The target is the reverse transcriptase zinc-binding domain-containing protein of Prunus armeniaca.

Target sequence: MVSAMSLLWFNQNIPRMSFIMWMAIKGKLPTLERIAAYRPLVVTSCPLCHGPPESIDHLFFKCSYSEAIWRQIIRKCRVVGIPHSWHLLIPWASSSWNGKSARSVVKRLCLAASVYFIWKDRNCRIFRNSFCPLL

Starting nanobody, numbered sequentially along the chain: QVQLVESGGGLVQAGGSLRLSCVVSGSIGGASILGWYRQAPGKQRELVAAIMDFGEEMYVDSVKGRFTISKDNAKKTVYLQMNSLKPEDTADYFCNLFTLPPDEEDVWGQGTQVTVSS

Co-folded model of the target and the binder:
């Protein structure tokens, strides 16, 4: 896996968002597909869109709910040519958004924030039977 | 309710070693990340190392190969073994606990000073 340290530990990072981003990049977020490896009979349907199984690749950003949020954000950041799958997105972003300019920093913040708030909303639906939309 | 207490700081010569300890008291209500941060005078607090509940570790490049984070779940303690210390490692070192959303606790210790003389 391509190193993504520039996406995580840049000077302006928000640590709680970088930690969630780190877990996502490492495939360590406890998605329902991952839980199902240890607990058979767990229903794996995505809690956000109620369709395909929940995996990192699905949540970020193929899920119809998360994709809608992400598309609004990348439009506001004026990003063009962005890959649509997680495994392509991370190395692409690591190579494209590694400078010190304000625009490069904002793009990294937008990615980390999107991952963070989607995961937070997903957890609210599972554990609190509620929505936690901040966007 | 959750409190973090750091210890183990002090004065050490360059090339020396120290082990910092962070004792966690109280109940942790979910999956967590424990980390060490440092802040030198006039600088922003920066991450040094972190460890997930599942044991995966991360280190910033400046300490990789010199510092080791570890934890003892029975003692509810996280450690930072700092070897090959350099004057630029001089800082206040803080322990941090972050729990995953939605509960999202972000708790800090009071810090322990590390001074590395040349």
């Amino acid at each position: 896996m391509v190193s993504a340290m520039s996406l995580l530990w840049f000077n302006q990072n928000i640590p709680r968002m970088s930690f969630i981003m780190w877990m996502a990049i490492k495939g360590k977020l406890p998605t329902l597909e991952r839980i199902a490896a240890y607990r058979p009979l767990v229903v794996t349907s995505c809690p956000l869109c109620h369709g395909p199984p929940e995996s990192i690749d699905h949540l970020f950003f193929k899920c119809s709910y998360s994709e809608a949020i992400w598309r609004q954000i990348i439009r506001k950041c004026r990003v063009v040519g962005i890959p649509h799958s997680w495994h392509l997105l991370i190395p692409w972003a690591s190579s494209s958004w590694n400078g010190k300019s304000a625009r490069s920093v904002v793009k990294r913040l937008c990615l980390a924030a999107s991952v963070y708030f989607i995961w937070k909303d997903r957890n609210c639906r599972i554990f609190r039977n509620s929505f936690c939309p901040l966007l | 309710q959750v409190q973090l207490v750091e210890s183990g700081g002090g004065l050490v010569q360059a090339g020396g070693s120290l082990r910092l300890s962070c004792v966690v008291s109280g109940s942790i209500g979910g999956a967590s990340i424990l980390g060490w941060y440092r802040q030198a005078p006039g600088k922003q607090r920066e991450l040094v190392a972190a460890i997930m509940d599942f044991g995966e570790e991360m280190y910033v490049d400046s300490v990789k190969g010199r510092f080791t984070i570890s934890k003892d779940n029975a003692k509810k303690t996280v450690y930072l073994q700092m070897n090959s210390l350099k004057p630029e490692d001089t800082a206040d070192y803080f322990c941090n606990l972050f729990t995953l959303p939605p509960d999202e606790e972000d708790v800090w210790g009071q810090g322990t000073q590390v001074t590395v003389s040349s």

All structures and binding changes here are computed predictions, and none has been checked by experiment.

## Design 1

Does E56Y+P102L make the nanobody bind better? No, it is predicted to bind worse, and the starting sequence remains the parent. In CDR2, Glu56 forms a salt bridge with target Lys26, which neutral tyrosine cannot replace. In CDR3, Pro102 rests against target Asn123 and Arg128. The variant has no reliable pose, and either substitution could be responsible.

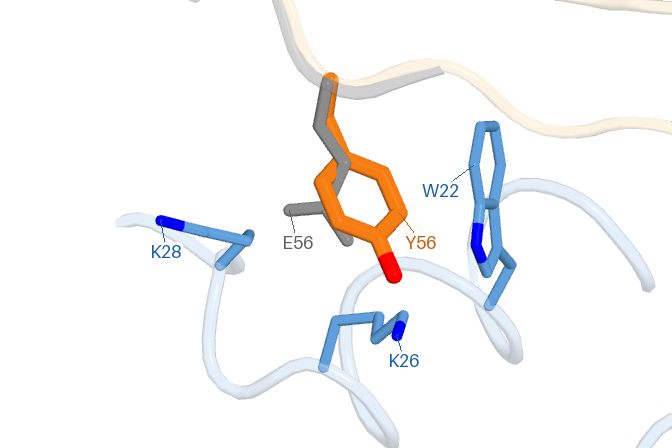
E56Y on the parent's pose near target Trp22, Lys26 and Lys28, with the old side chain gray, the new one orange and target residues blue. Only one of the repeated predictions is pictured each time, with dashes for its possible hydrogen bonds; the text follows the consensus of the predictions, so the two can differ.

## Design 2

Does F98N+P102A improve on the parent sequence? No, predicted binding declines. Phe98 in CDR3 lies against target Arg16, Phe19 and Ile20, a largely nonpolar patch that small, polar asparagine probably covers poorly. Alanine also removes the proline's constraint on the loop. With no dependable pose, the effects cannot be separated.

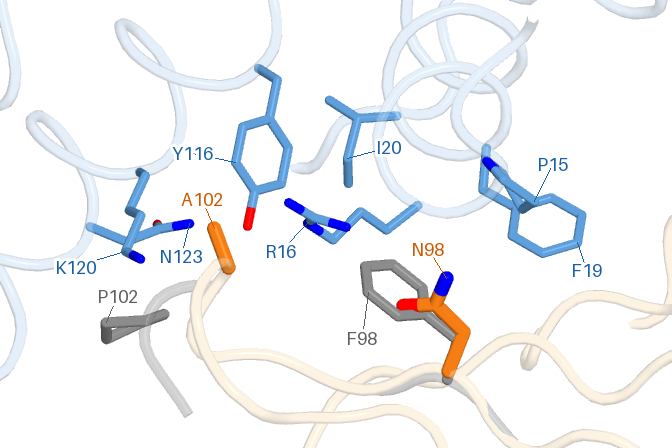
F98N+P102A on the parent's pose, with target Pro15, Arg16, Phe19, Ile20, Tyr116, Lys120 and Asn123.

## Design 3

Is N96R predicted to be the better binder? No, it is predicted to be worse. Asn96 in CDR3 only grazes target Phe19. Arginine may crowd this spot or repel nearby target Arg16, though the complex is too uncertain to tell.

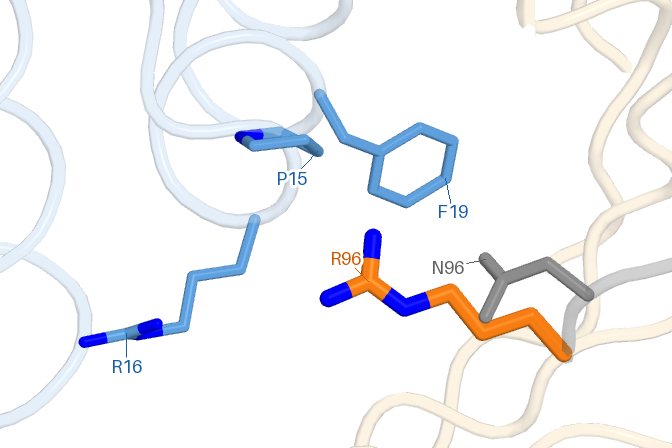
N96R beside target Pro15, Arg16 and Phe19.

## Design 4

Would E56W+P102Q give a stronger or weaker binder? Weaker, by prediction. Tryptophan gives up the charge that pairs with target Lys26, and no trustworthy pose emerges. Every replacement of binder Pro102 so far has had a companion, so its own role remains unresolved.

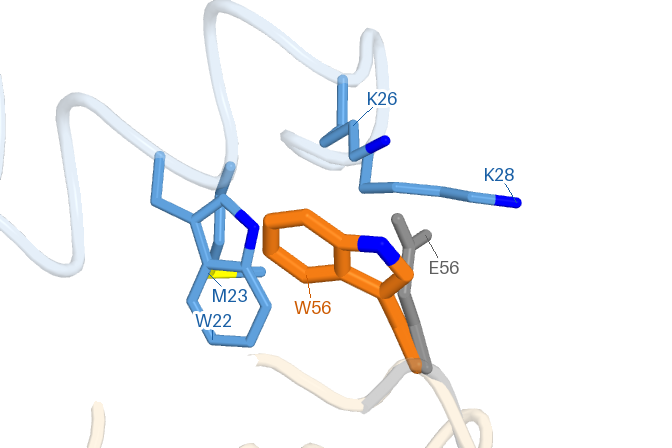
E56W on the parent's pose, with target Trp22, Met23, Lys26 and Lys28.

## Design 5

Is binding preserved with F98W? Yes, and it is predicted to improve greatly, making this the new parent sequence. Tryptophan keeps phenylalanine's contacts with target Arg16, Phe19 and Ile20 and also reaches Tyr116. The larger ring system plausibly covers this patch more fully.

The pose shifts too. Binder Tyr37 gains a hydrogen bond and Asp106 a salt bridge to target Arg16, while binder Pro102 meets target Phe127. Binder Leu47 leaves target Trp9, and binder Glu104 loses its hydrogen bond to target Tyr116.

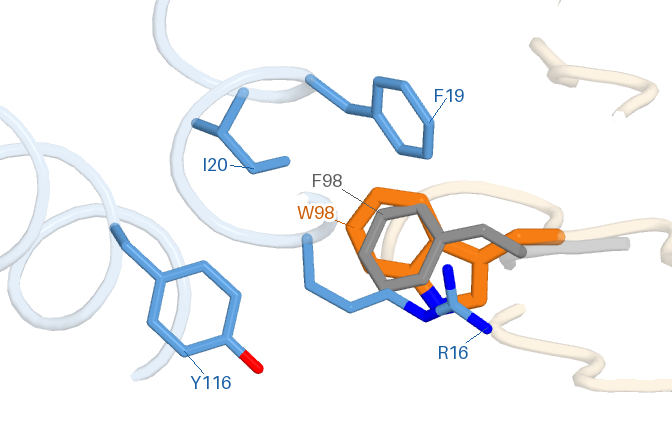
F98W among target Arg16, Phe19, Ile20 and Tyr116.

## Design 6

Does M52S+P101F make the nanobody bind better? Yes, predicted binding rises greatly, and both substitutions join the parent sequence. Pro101 in CDR3 only skims target Trp119, Lys120 and Asn123, whereas phenylalanine settles against Pro30, Ile35 and Tyr38, a hydrophobic surface suited to an aromatic ring. In CDR2, serine keeps Met52's contact with target Trp22 but releases Met23.

Binder Ala31 now meets target Met23 and Pro30, and binder Phe54 meets target Trp22, although the recent contacts of binder Tyr37 and Pro102 disappear. The smaller serine may let these loops approach more closely, but neither substitution can be credited alone.

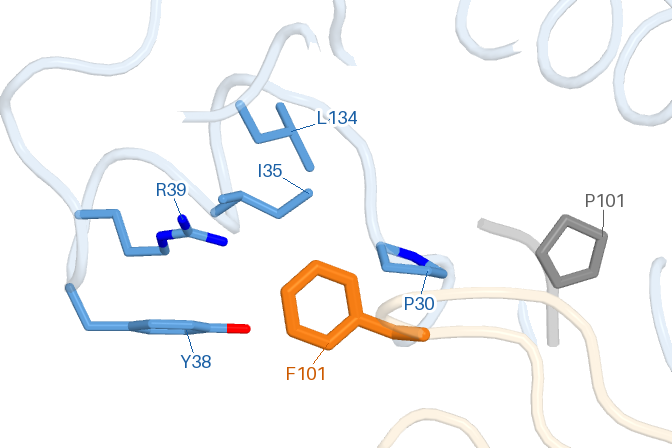
P101F, with the old binder laid onto the new pose, near target Pro30, Ile35, Tyr38, Arg39 and Leu134.

## Design 7

Does F54L+E57G improve on the parent sequence? No, predicted binding declines steeply. Phe54 in CDR2 lies against target Trp22, Lys26 and Lys28, while binder Glu57 just brushes Trp22. Leucine lacks the flat aromatic face, and glycine may loosen the loop. Either could explain why no reliable pose is found.

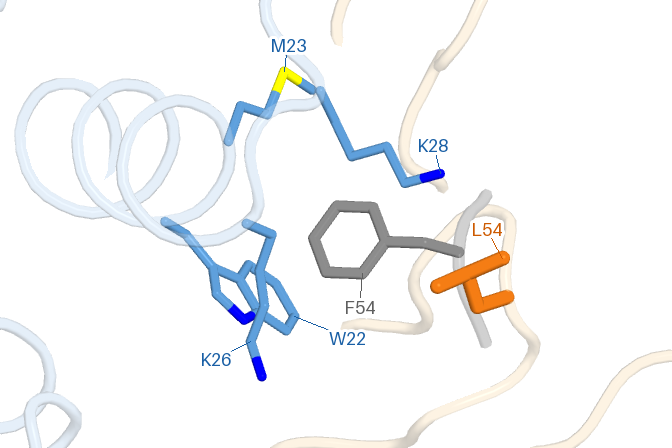
F54L on the parent's pose, with target Trp22, Met23, Lys26 and Lys28.

## Design 8

Is I33V+E56D predicted to be the better binder? No, it is predicted to be worse. Ile33 in CDR1 touches target Phe19, Trp22 and Met23, but the shorter valine reaches only Phe19. Binder Asp56 keeps the salt bridge to target Lys26 and adds one to Lys28, yet loses glutamate's hydrogen bond to Trp22. Binder Phe54 also parts from target Trp22 and Lys26. The added charge pairing apparently does not repay the lost packing.

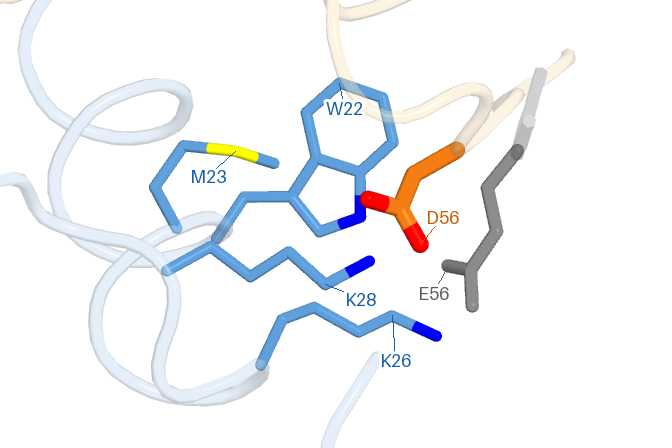
E56D beside target Trp22, Met23, Lys26 and Lys28.

## Design 9

Would I33W+E104H give a stronger or weaker binder? Much weaker, by prediction. Tryptophan may be too bulky for Ile33's place against target Phe19, Trp22 and Met23. Histidine removes the acid in CDR3 that pairs with target Lys120. Without a credible pose, the blame cannot be divided.

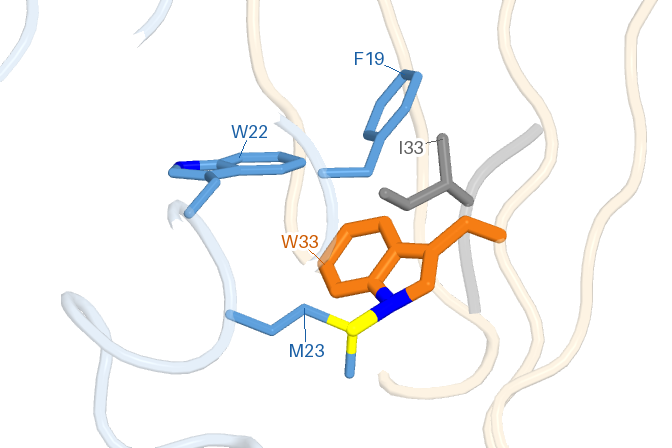
I33W against target Phe19, Trp22 and Met23.

## Design 10

Is binding preserved with F54V? No, it is predicted to fall sharply. Phenylalanine spans target Trp22, Lys26 and Lys28, while valine makes only glancing contact with Met23 and Lys28. The pose shifts, and binder Ala31 loses target Met23 and Pro30. This lone substitution suggests that the ring helps seat the neighboring loop as well as its own.

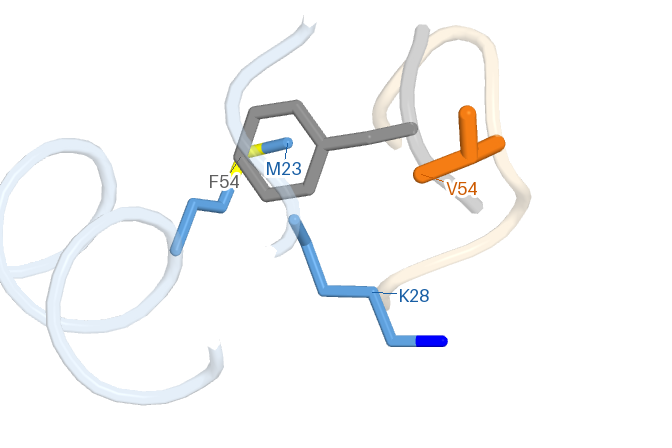
F54V, with the old binder laid onto the new pose, near target Met23 and Lys28.

## Design 11

Does E57A make the nanobody bind better? No, it is predicted to bind far worse. Glutamate and alanine at this CDR2 position both merely brush target Trp22, so direct contacts do not explain the loss. The pose moves, separating binder Ala31 from target Met23 and binder Ile33 from target Trp22. An indirect effect on loop shape or overall charge is possible.

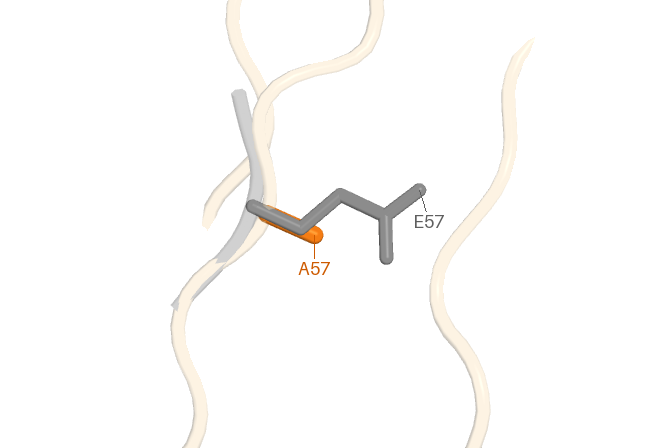
E57A, with the old binder laid onto the new pose and no target residue close enough to draw.

## Design 12

Does S32M improve on the parent sequence? No, predicted binding drops a long way. Ser32 in CDR1 lightly touches target Met23, and methionine finds no stable partner. The pose shifts, with binder Ala31 leaving target Met23 and binder Ile33 and Ser52 leaving target Trp22. A long side chain may disturb how this loop sits.

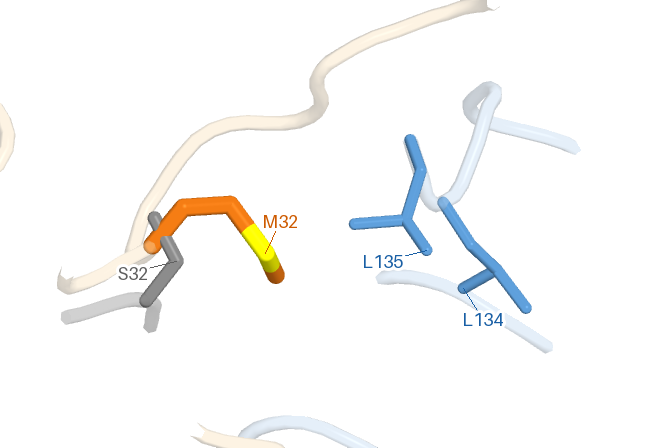
S32M, with the old binder laid onto the new pose, near target Leu134 and Leu135.

## Design 13

Is S32R+L100V predicted to be the better binder? No, it is predicted to be far worse. Like methionine, arginine at binder position 32 makes no lasting contact. In CDR3, Leu100 touches target Ile20 and Met23. Valine keeps only Ile20, though its backbone gains hydrogen bonds to target Trp119 and Asn123. In the shifted pose, binder Ala31 also loses target Met23 and Pro30. Both substitutions may contribute.

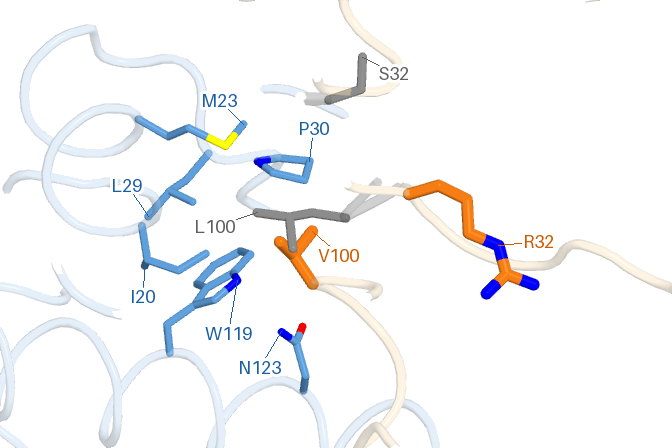
S32R+L100V with target Ile20, Met23, Leu29, Pro30, Trp119 and Asn123.

## Design 14

Would E56S give a stronger or weaker binder? Much weaker, by prediction. Glu56 lies against target Trp22 and Lys26, hydrogen bonding to the former and forming a salt bridge with the latter. Serine instead touches target Met23 in a different pose. Together with the tyrosine, tryptophan and aspartate designs, this suggests that both glutamate's charge and its reach are useful, although only serine is tested alone.

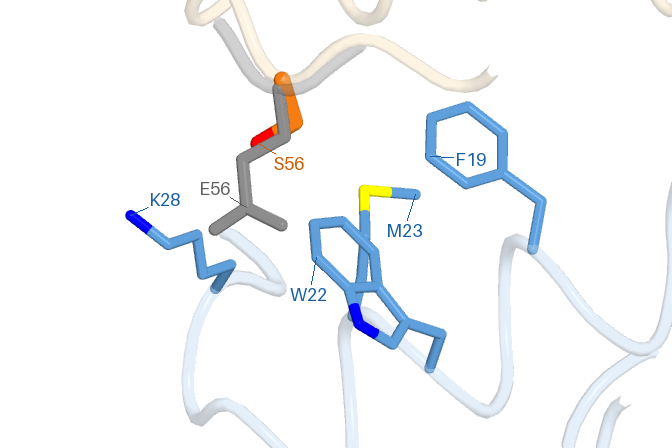
E56S, with the old binder laid onto the new pose, near target Phe19, Trp22, Met23 and Lys28.

## Design 15

Is binding preserved with S52G? No, the prediction is a large reduction, with no dependable pose. Glycine removes Ser52's side-chain contact with target Trp22 and may make CDR2 too flexible. Whatever serine offers over methionine, further shrinking does not help.

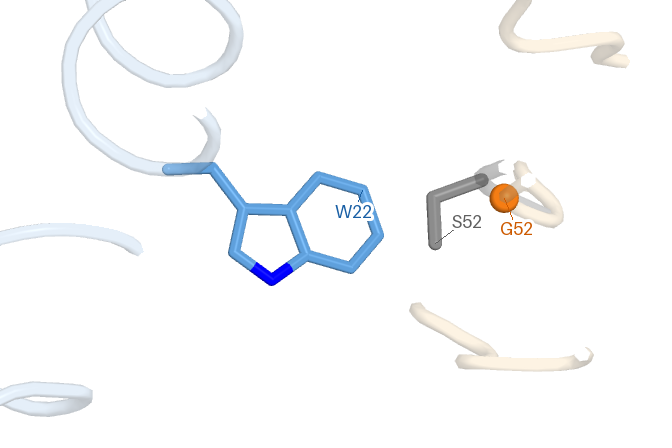
S52G on the parent's pose beside target Trp22.

## Design 16

Does A50L+S52R make the nanobody bind better? No, it is predicted to bind far worse. In CDR2, Ala50 sits against target Phe19 and Ser52 against target Trp22. Larger residues may crowd these rings, and arginine brings positive charge near target Lys26 and Lys28. No reliable pose is available to distinguish these explanations.

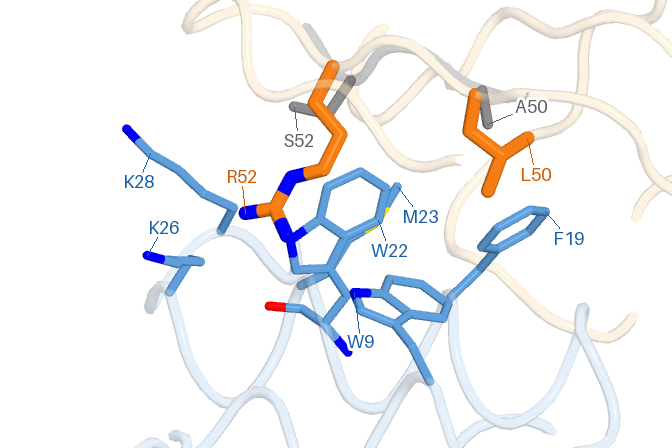
A50L+S52R on the parent's pose, with target Trp9, Phe19, Trp22, Met23, Lys26 and Lys28.

## What the predictions favor

The best overall is design 6, carrying M52S+F98W+P101F. It has a confidently modelled interface and is predicted to bind far better than the starting nanobody.

Final sequence: QVQLVESGGGLVQAGGSLRLSCVVSGSIGGASILGWYRQAPGKQRELVAAISDFGEEMYVDSVKGRFTISKDNAKKTVYLQMNSLKPEDTADYFCNLWTLFPDEEDVWGQGTQVTVSS

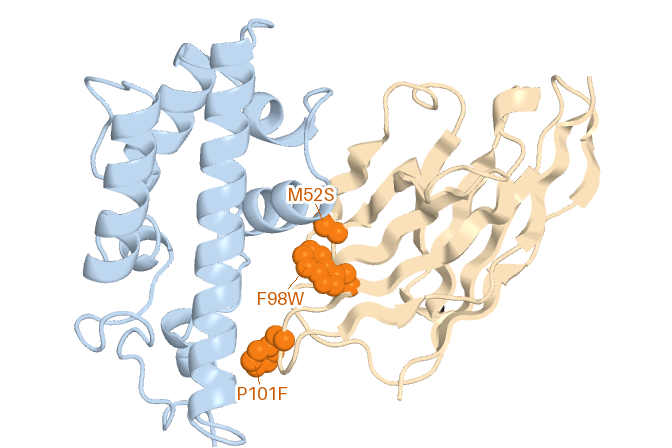
The final complex, with the target pale blue, the binder pale orange and side chains that differ from the start as orange spheres.

The predictions favor broad nonpolar coverage of the target helix bearing Phe19, Ile20, Trp22 and Met23. Binder Trp98 covers target Arg16, Phe19 and Ile20, and binder Phe54 lies against target Trp22, Lys26 and Lys28. Mid-sized Ile33 and Leu100 on the binder fill in around target Met23. Binder Phe101, introduced together with Ser52, extends the interface to target Pro30, Ile35 and Tyr38.

Around this core, the predictions favor acids facing the target's basic residues: binder Glu56 with target Lys26, Glu104 with Lys120, and Asp106 with Arg16, which also hydrogen bonds to binder Asn96. Small residues appear to suit binder positions 32, 50 and 52.

Changes to avoid in the binder include shrinking Phe54, removing Glu56's charge, lengthening Ser32, and placing glycine at 52 or arginine at 96. Binder Glu57 is also best kept, since even this lightly contacting residue is predicted to be costly to replace.